Student: Which surface of the target, a four helix bundle protein from the Microgenomates group, does this 68-residue minibinder cover?

Target: MVKDFTDLLVWQKAHSMVVMIYQLVSNFPKFEQYGLSDQMRRSAVSVTSNIAEGFGRQTAKEKGQYYYLAKGSLTELRNQLYVARDVGYVTLTEVNKILIIMEEVYKMLFGLIKTTKLSIPTS

Starting binder: MTKDEVAEAIAYEIIDKYAAKMSEDQIDKFMDQFDAEYKKLKNGEISLSEFKKIQKEKEKEIYKELQQ

This is the structural model for those sequences.
């Protein structure tokens, strides 16, 4: 039984993605330090932060809100990754590796959001 | 744990374990079936023990499908 957000595979997968993003952006041009590099780090951390927050919420409605925010941050990060690819900061191999992980996290979030919409008892 | 808490935990654990390898359609199908059985549990049509057995069999089906 899952007892802490660190036991969630979605969190573990997203966390490894965060580490990969930090490593990836460390190779960006220095002028991106407060631009794309900063934006990508913040978007990546927002994914795991919102997963952890959703896990800690008591109601299904609150959990769903945070899992939706995590999904939105993941989408924002994917957009930023495409920018990094198309401006030439990252190799196709690096991009594809991260995209595979992002797709897995997306599907896990898709499923978790659905668990928050389970039928509520009627009186 | 309440029936709701047990059911939510079961759904959560199956989704967390398998969803990364499922399509959205497979996830939707699983969750629709899960919710239908959860309604039966909440209406008293099946016991918690029967509900757990059903979800365990569905988990085995998911595992088998993912090997194809």
């Amino acid at each position: 039984m899952v007892k802490d957000f660190t036991d969630l595979l979605v969190w573990q997968k997203a966390h490894s993605m965060v580490v990969m993003i930090y490593q990836l952006v460390s190779n960006f041009p220095k002028f991106e330090q407060y631009g794309l590099s900063d934006q990508m780090r913040r978007s990546a951390v927002s994914v795991t932060s919102n997963i952890a927050e959703g896990f800690g919420r008591q109601t299904a409605k609150e959990k769903g809100q945070y899992y939706y925010l995590a999904k939105g941050s993941l989408t924002e990060l994917r957009n930023q990754l495409y920018v990094a690819r198309d401006v030439g900061y990252v190799t196709l191999t690096e991009v594809n590796k991260i995209l595979i992980i992002m797709e897995e996290v997306y599907k896990m979030l898709f499923g978790l959001i659905k668990t928050t919409k389970l039928s509520i008892p009627t009186s | 744990m309440t029936k709701d808490e047990v059911a939510e935990a079961i759904a959560y654990e199956i989704i967390d374990k398998y969803a990364a390898k499922m399509s959205e359609d497979q996830i939707d199908k699983f969750m629709d079936q899960f919710d239908a059985e959860y309604k039966k549990l909440k209406n008293g049509e099946i016991s918690l023990s029967e509900f757990k057995k059903i979800q365990k069999e569905k988990e085995k089906e998911i595992y088998k499908e993912l090997q194809q």

Tutor: The binder's first two helices cover a largely helical stretch from target Glu104 to Pro121, plus an N-terminal patch around Leu8, Leu9 and Val10. Every structure and outcome here is computed rather than measured.

Student: Binder Asp28, in helix 2, touches target Phe110 and forms a salt bridge with Lys114. What does tryptophan in its place do?

Tutor: It is expected to reduce affinity greatly. Tryptophan touches both residues, but that apparently cannot make up for the lost charge pair.

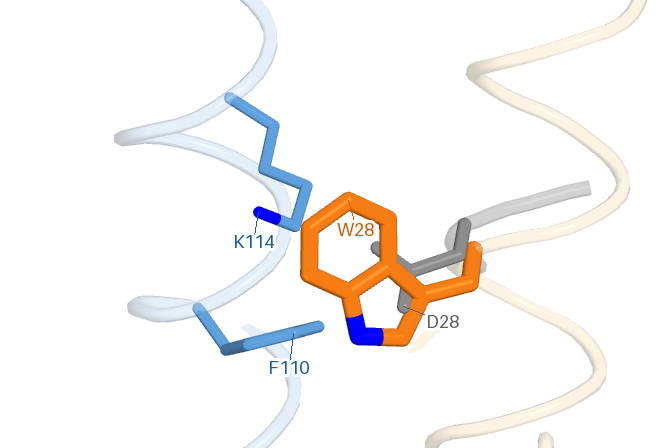
Tryptophan (orange) in place of binder Asp28 (gray), with target Phe110 and Lys114 (blue). Only one of the repeated predictions is pictured each time, with dashes for its possible hydrogen bonds; the description keeps to bonds found in a majority of the models.

Student: What about tryptophan in place of Asp16, aspartate in place of Lys21 and tyrosine in place of Asp28?

Tutor: In helix 1, Asp16 rests against target Leu8 and Leu9 and hydrogen-bonds to the backbone of Leu9 and Val10, while Lys21 grazes target Lys107. This variant scores far below the start. It has no reliable pose, so contacts cannot explain why.

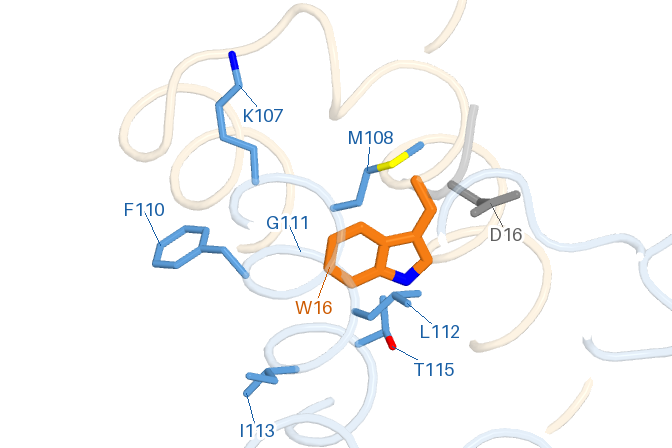
Tryptophan in place of Asp16, overlaid on the earlier pose, with target Met108, Gly111 and Leu112.

Student: And tyrosine in place of Asp16, aspartate in place of Lys39 and alanine in place of Lys56?

Tutor: Lys39 in helix 2 touches target Ser119; Lys56 in helix 3 has no steady partner. Predicted affinity falls sharply. Tyr16 bonds to the target backbone at Asp7 instead of Leu9 and Val10, and Asp39 only brushes target Thr122. Losing the original bonds may matter, though no replacement is isolated.

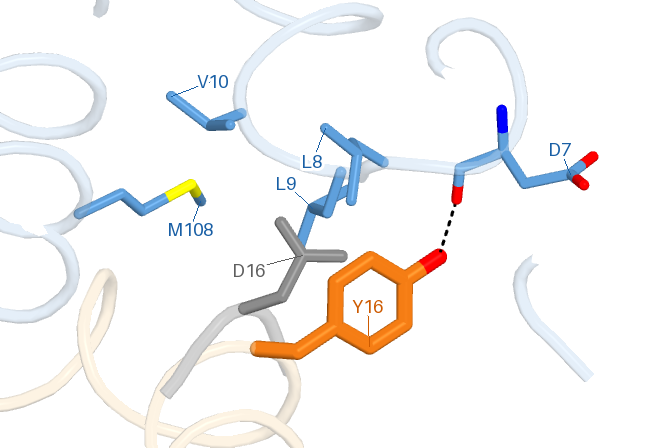
Tyrosine in place of Asp16, with target Asp7, Leu8, Leu9 and Val10.

Student: Ala11 in helix 1 touches target Thr115. How does asparagine fare there?

Tutor: About level with the start, which stays. Asn11 bonds to target Thr115 and reaches Leu118, but binder Tyr12 loses target Leu8 and Tyr67, so gains and losses may cancel.

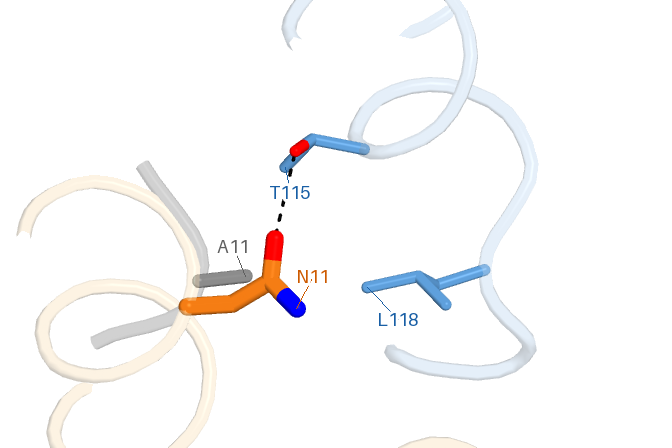
Asparagine in place of Ala11, with target Thr115 and Leu118.

Student: What of valine in place of Ala7, glutamate in place of Asp16 and arginine in place of Lys42?

Tutor: Ala7 in helix 1 has no lasting contact; Lys42 in helix 2 bonds to target Ser119's backbone and touches Pro121. The combination is expected to enhance affinity and becomes the best design so far. Val7 stays off the target, Glu16 keeps the bond to target Leu9, and Arg42 touches target Pro121. With contacts lost rather than gained, the cause is unclear.

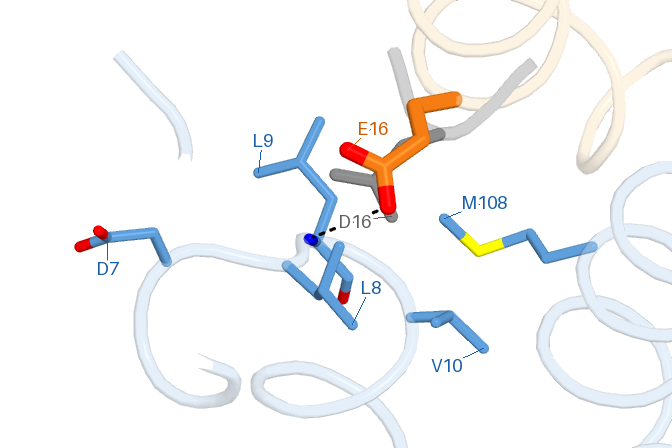
Glutamate in place of Asp16, with target Leu8, Leu9 and Val10.

Student: On that design, what about tryptophan in place of Glu24 and phenylalanine in place of Tyr38, both in helix 2?

Tutor: Glu24 bonds to target Tyr106 and touches Phe110; Tyr38 leans on target Leu118. The variant scores below the best design so far. Phe38 keeps its contact, and Trp24 spreads further but bonds to target Glu103 instead. Either the Tyr106 bond or the binder's tyrosine hydroxyl may be missed.

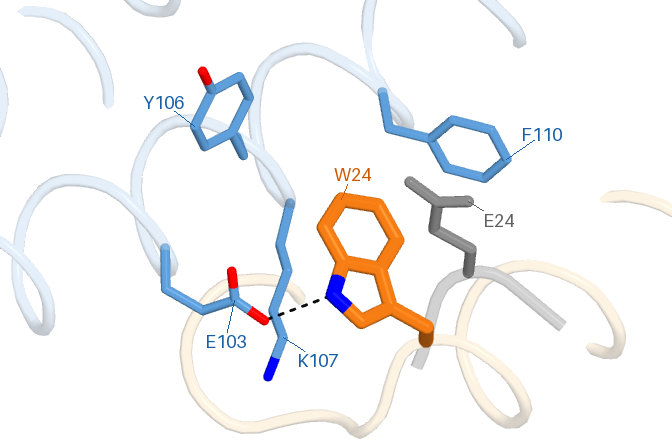
Tryptophan in place of Glu24, with target Glu103, Tyr106 and Phe110.

Student: Glu8 in helix 1 hardly reaches target Ser119. And with tyrosine in its place?

Tutor: Expected affinity is essentially unchanged. The ring meets target Leu118, apparently adding little, and is not kept.

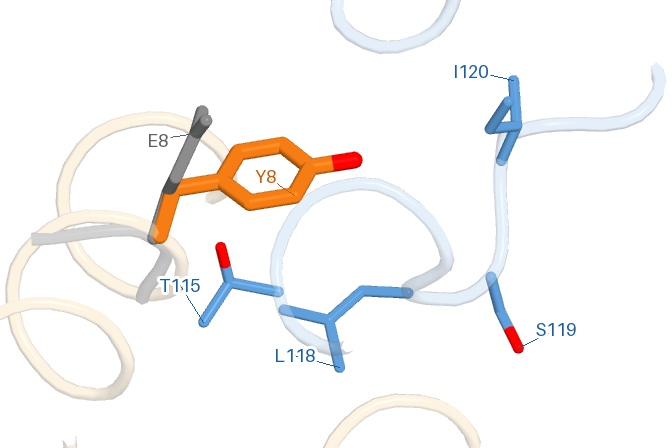
Tyrosine in place of Glu8, with target Leu118 and Ser119.

Student: How about glycine in place of Ala19, histidine in place of Met31 and histidine in place of Arg42?

Tutor: Ala19 in helix 1 skims target Lys107 and Met108; Met31 in helix 2 lies against target Lys114, Thr115 and Leu118. This scores far below the best design so far. His31 adds hydrogen bonds and His42 retains target Pro121, but binder Met22 and Ile27 lose target Lys107. Burying a polar ring could be costly, as could glycine's loosening of the helix.

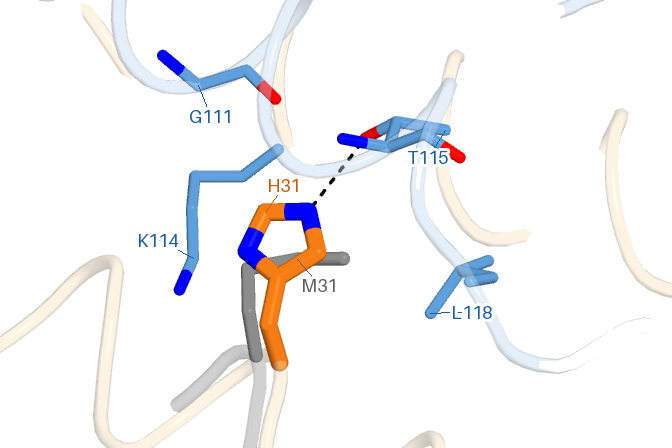
Histidine in place of Met31, with target Gly111, Lys114, Thr115 and Leu118.

Student: Tyr12 in helix 1 now touches target Leu112. What does methionine do there?

Tutor: It is expected to enhance affinity, and is carried forward. Met12 reaches target Leu8 as well as Leu112, which binder Ile15 also regains. A flexible hydrophobic chain probably fits these leucines better than a rigid ring.

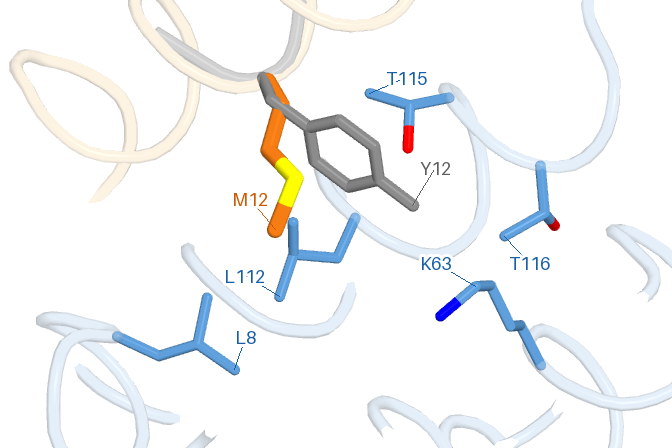
Methionine in place of Tyr12, with target Leu8 and Leu112.

Student: And valine in place of Phe34 with lysine in place of Asp35?

Tutor: Both helix 2 residues touch target Leu118, and Asp35 also bonds to target Ser119. The variant scores about the same and is set aside. Val34 keeps its contact, while Lys35 loses the bonds. They may be dispensable, or offset by new ones such as binder Glu8's to that serine.

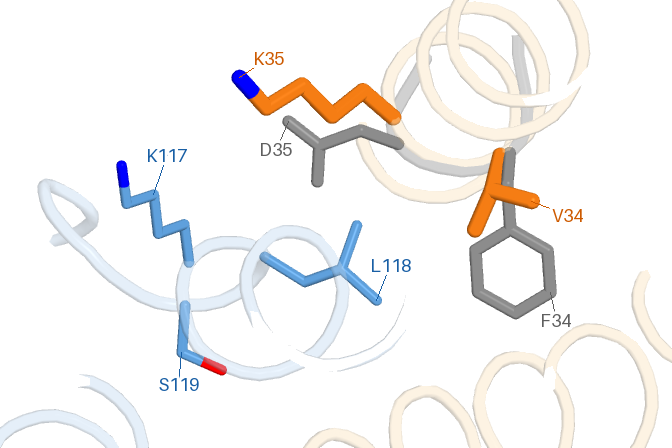
Lysine in place of Asp35 and valine in place of Phe34, with target Leu118 and Ser119.

Student: What about tryptophan in place of Glu16, and aspartate in place of both Ala20 and Met22?

Tutor: Glu16 here bonds to the target backbone at Leu9 and Val10, Ala20 in helix 1 touches target Glu104 and Met108, and the loop backbone of Met22 bonds to target Lys107. A large loss of affinity is predicted, with no dependable pose. Bulk at 16, or an acid facing target Glu104, might be responsible.

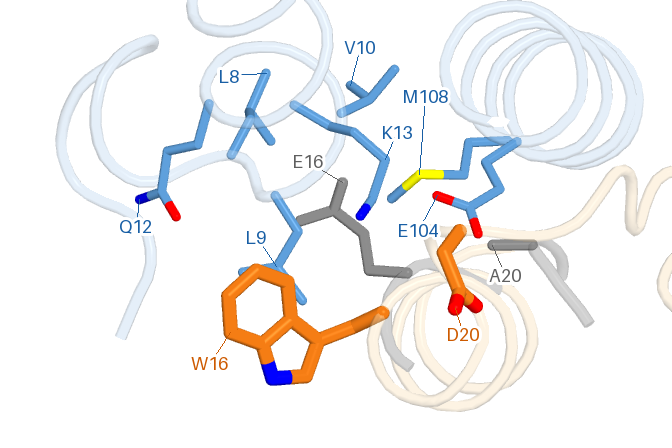
Tryptophan in place of Glu16 and aspartate in place of Ala20, overlaid on the earlier pose, with target Leu9, Glu104 and Met108.

Student: Then leucine in place of Ala11, glycine in place of Ala20 and leucine in place of Asp28, which all still have the partners you described?

Tutor: That scores far below the best design so far. Leu11 keeps target Thr115, Gly20 makes only faint contact, and Leu28 cannot form the salt bridge. This echoes the lone tryptophan at 28, though the other replacements may contribute.

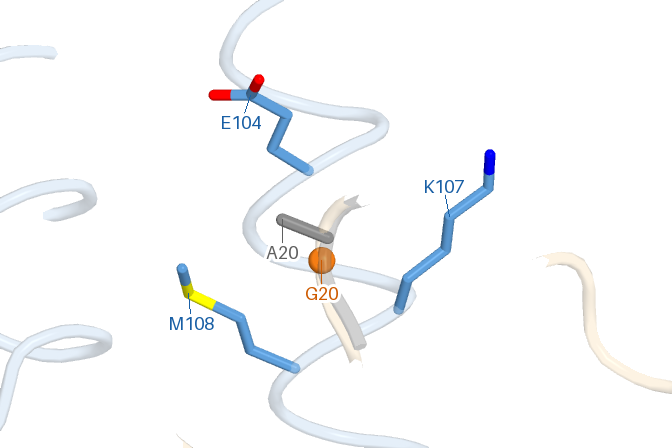
Glycine in place of Ala20, with target Glu104, Lys107 and Met108.

Student: How about lysine in place of Glu8, serine in place of Ala20 and lysine in place of Arg42?

Tutor: Glu8 currently grazes target Leu118, and Arg42 touches target Ser119. Predicted affinity holds steady, and nothing is kept. Lys8 stays peripheral, Ser20 preserves alanine's contacts and Lys42 meets target Pro121, suggesting little disturbance.

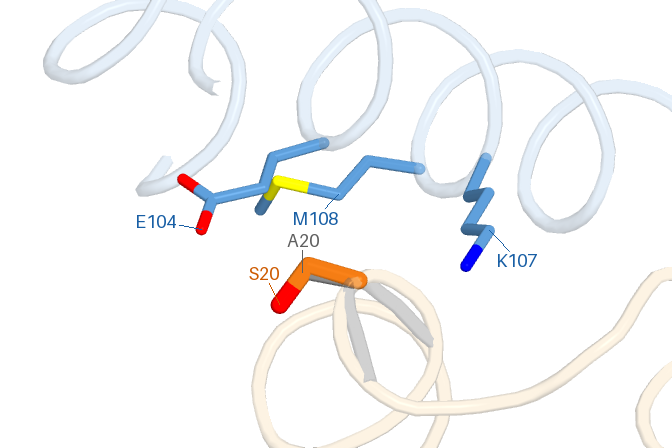
Serine in place of Ala20, with target Glu104 and Met108.

Student: From those same contacts, what about phenylalanine in place of Glu8, serine in place of Ala11 and isoleucine in place of Arg42?

Tutor: They are expected to reduce affinity. Ser11 keeps target Thr115, but Phe8 and Ile42 scarcely reach the target. Hydrophobic groups left with little to cover may be the cost.

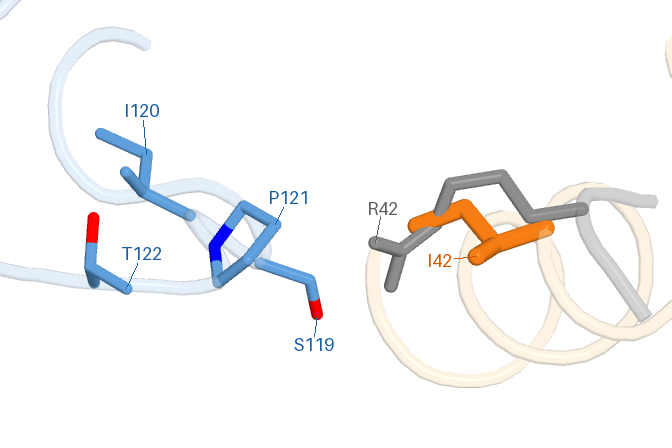
Isoleucine in place of Arg42, with target Ser119 and Pro121.

Student: And aspartate in place of Glu16, which holds the target backbone, with phenylalanine in place of Ala20, beside target Glu104 and Met108?

Tutor: This scores above the best design so far and takes over. Asp16 keeps both backbone bonds, while Phe20 adds target Leu9 and Lys13 and a bond from its backbone to target Lys107. The ring plausibly bridges the two target segments, although the shorter acid may also help.

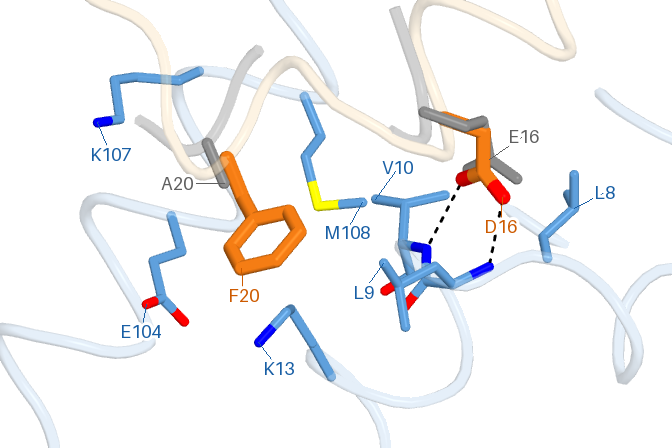
Aspartate in place of Glu16 and phenylalanine in place of Ala20, with target Leu9, Lys13, Glu104 and Met108.

Student: Gln33 in helix 2 has no regular target partner. What does glycine in its place do?

Tutor: It scores about level and is not adopted. Glycine makes no steady contact either, which probably explains the indifference.

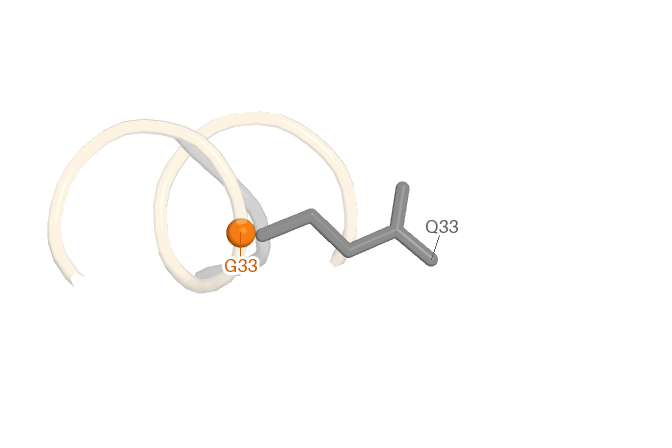
Glycine in place of Gln33, with no target residue near enough to draw.

Student: What of glutamate in place of the backbone-bonding Asp16, with lysine in place of Ala19, which touches target Met108?

Tutor: Expected affinity drops steeply, and the pose is uncertain. Since Glu16 is tolerated in earlier designs, suspicion falls on fitting a long, charged lysine into alanine's space, though glutamate might also suit binder Phe20 poorly.

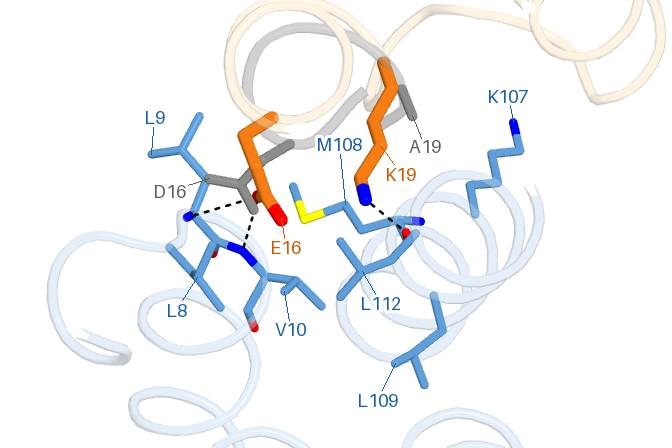
Glutamate in place of Asp16 and lysine in place of Ala19, with target Leu9, Val10 and Met108.

Student: And tyrosine in place of that Asp16, with alanine in place of the bridging Phe20?

Tutor: The pair scores far below the best design so far. Tyr16 touches only target Leu8, without the backbone bonds, and Ala20 gives up target Leu9 and Lys13. Both losses probably count.

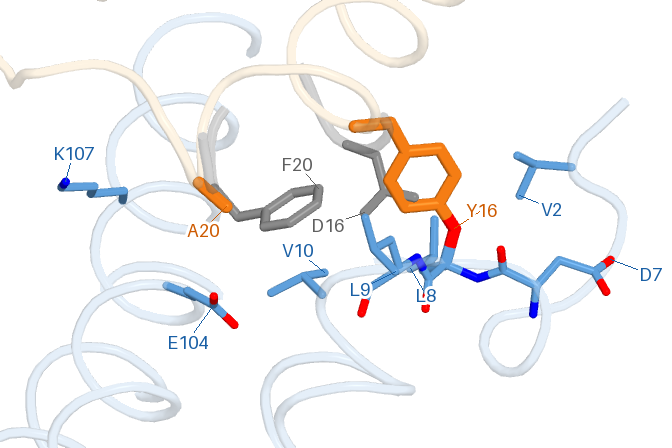
Tyrosine in place of Asp16 and alanine in place of Phe20, with target Leu8, Leu9 and Glu104.

Student: How about valine in place of Lys17, tyrosine in place of Phe20 and methionine in place of Tyr38?

Tutor: Lys17 in helix 1 brushes target Leu9, which Phe20 also touches, and Tyr38 meets target Leu118. The variant is expected to reduce affinity. All three positions keep their partners, so the contacts do not explain the decline.

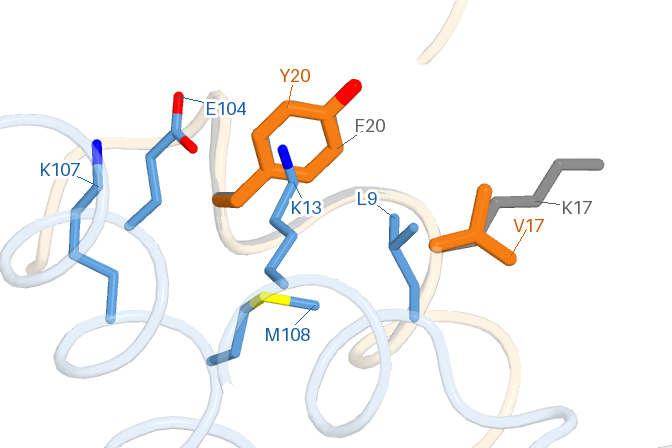
Tyrosine in place of Phe20 and valine in place of Lys17, with target Leu9, Lys13 and Glu104.

Student: Which design is best overall?

Tutor: The one with valine in place of Ala7, methionine in place of Tyr12, phenylalanine in place of Ala20 and arginine in place of Lys42, with Asp16 restored. It scores far above the start, and its interface is confidently predicted.

Its sequence: MTKDEVVEAIAMEIIDKYAFKMSEDQIDKFMDQFDAEYKKLRNGEISLSEFKKIQKEKEKEIYKELQQ

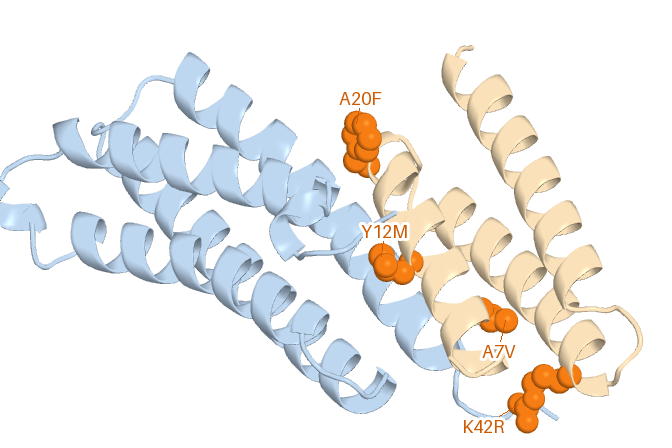
The final complex, with the target pale blue, the binder pale orange and side chains that differ from the start as orange spheres.

Student: So what does this target want from a binder?

Tutor: In helix 1, the predictions favor an acid at 16 for the backbone of target Leu9 and Val10, flexible methionine at 12 against target Leu112, and small alanine at 19 against target Met108. Alongside Asp16, they favor phenylalanine at 20, spanning target Leu9, Lys13, Glu104 and Met108.

In helix 2, they favor Asp28 paired with target Lys114. With less direct support, they favor keeping Glu24 bonded to target Tyr106, and hydrophobic side chains at 27, 31, 34 and 38 along the target helix from Lys107 to Leu118. Binder positions 8, 33 and 35 appear more forgiving, and 42 accepts arginine or lysine.

They argue against trading the acid at 28 for bulk. Judging only from combined replacements, they also disfavor aromatic rings at 16, lysine or glycine at 19, aspartate or glycine at 20, and histidine at 31.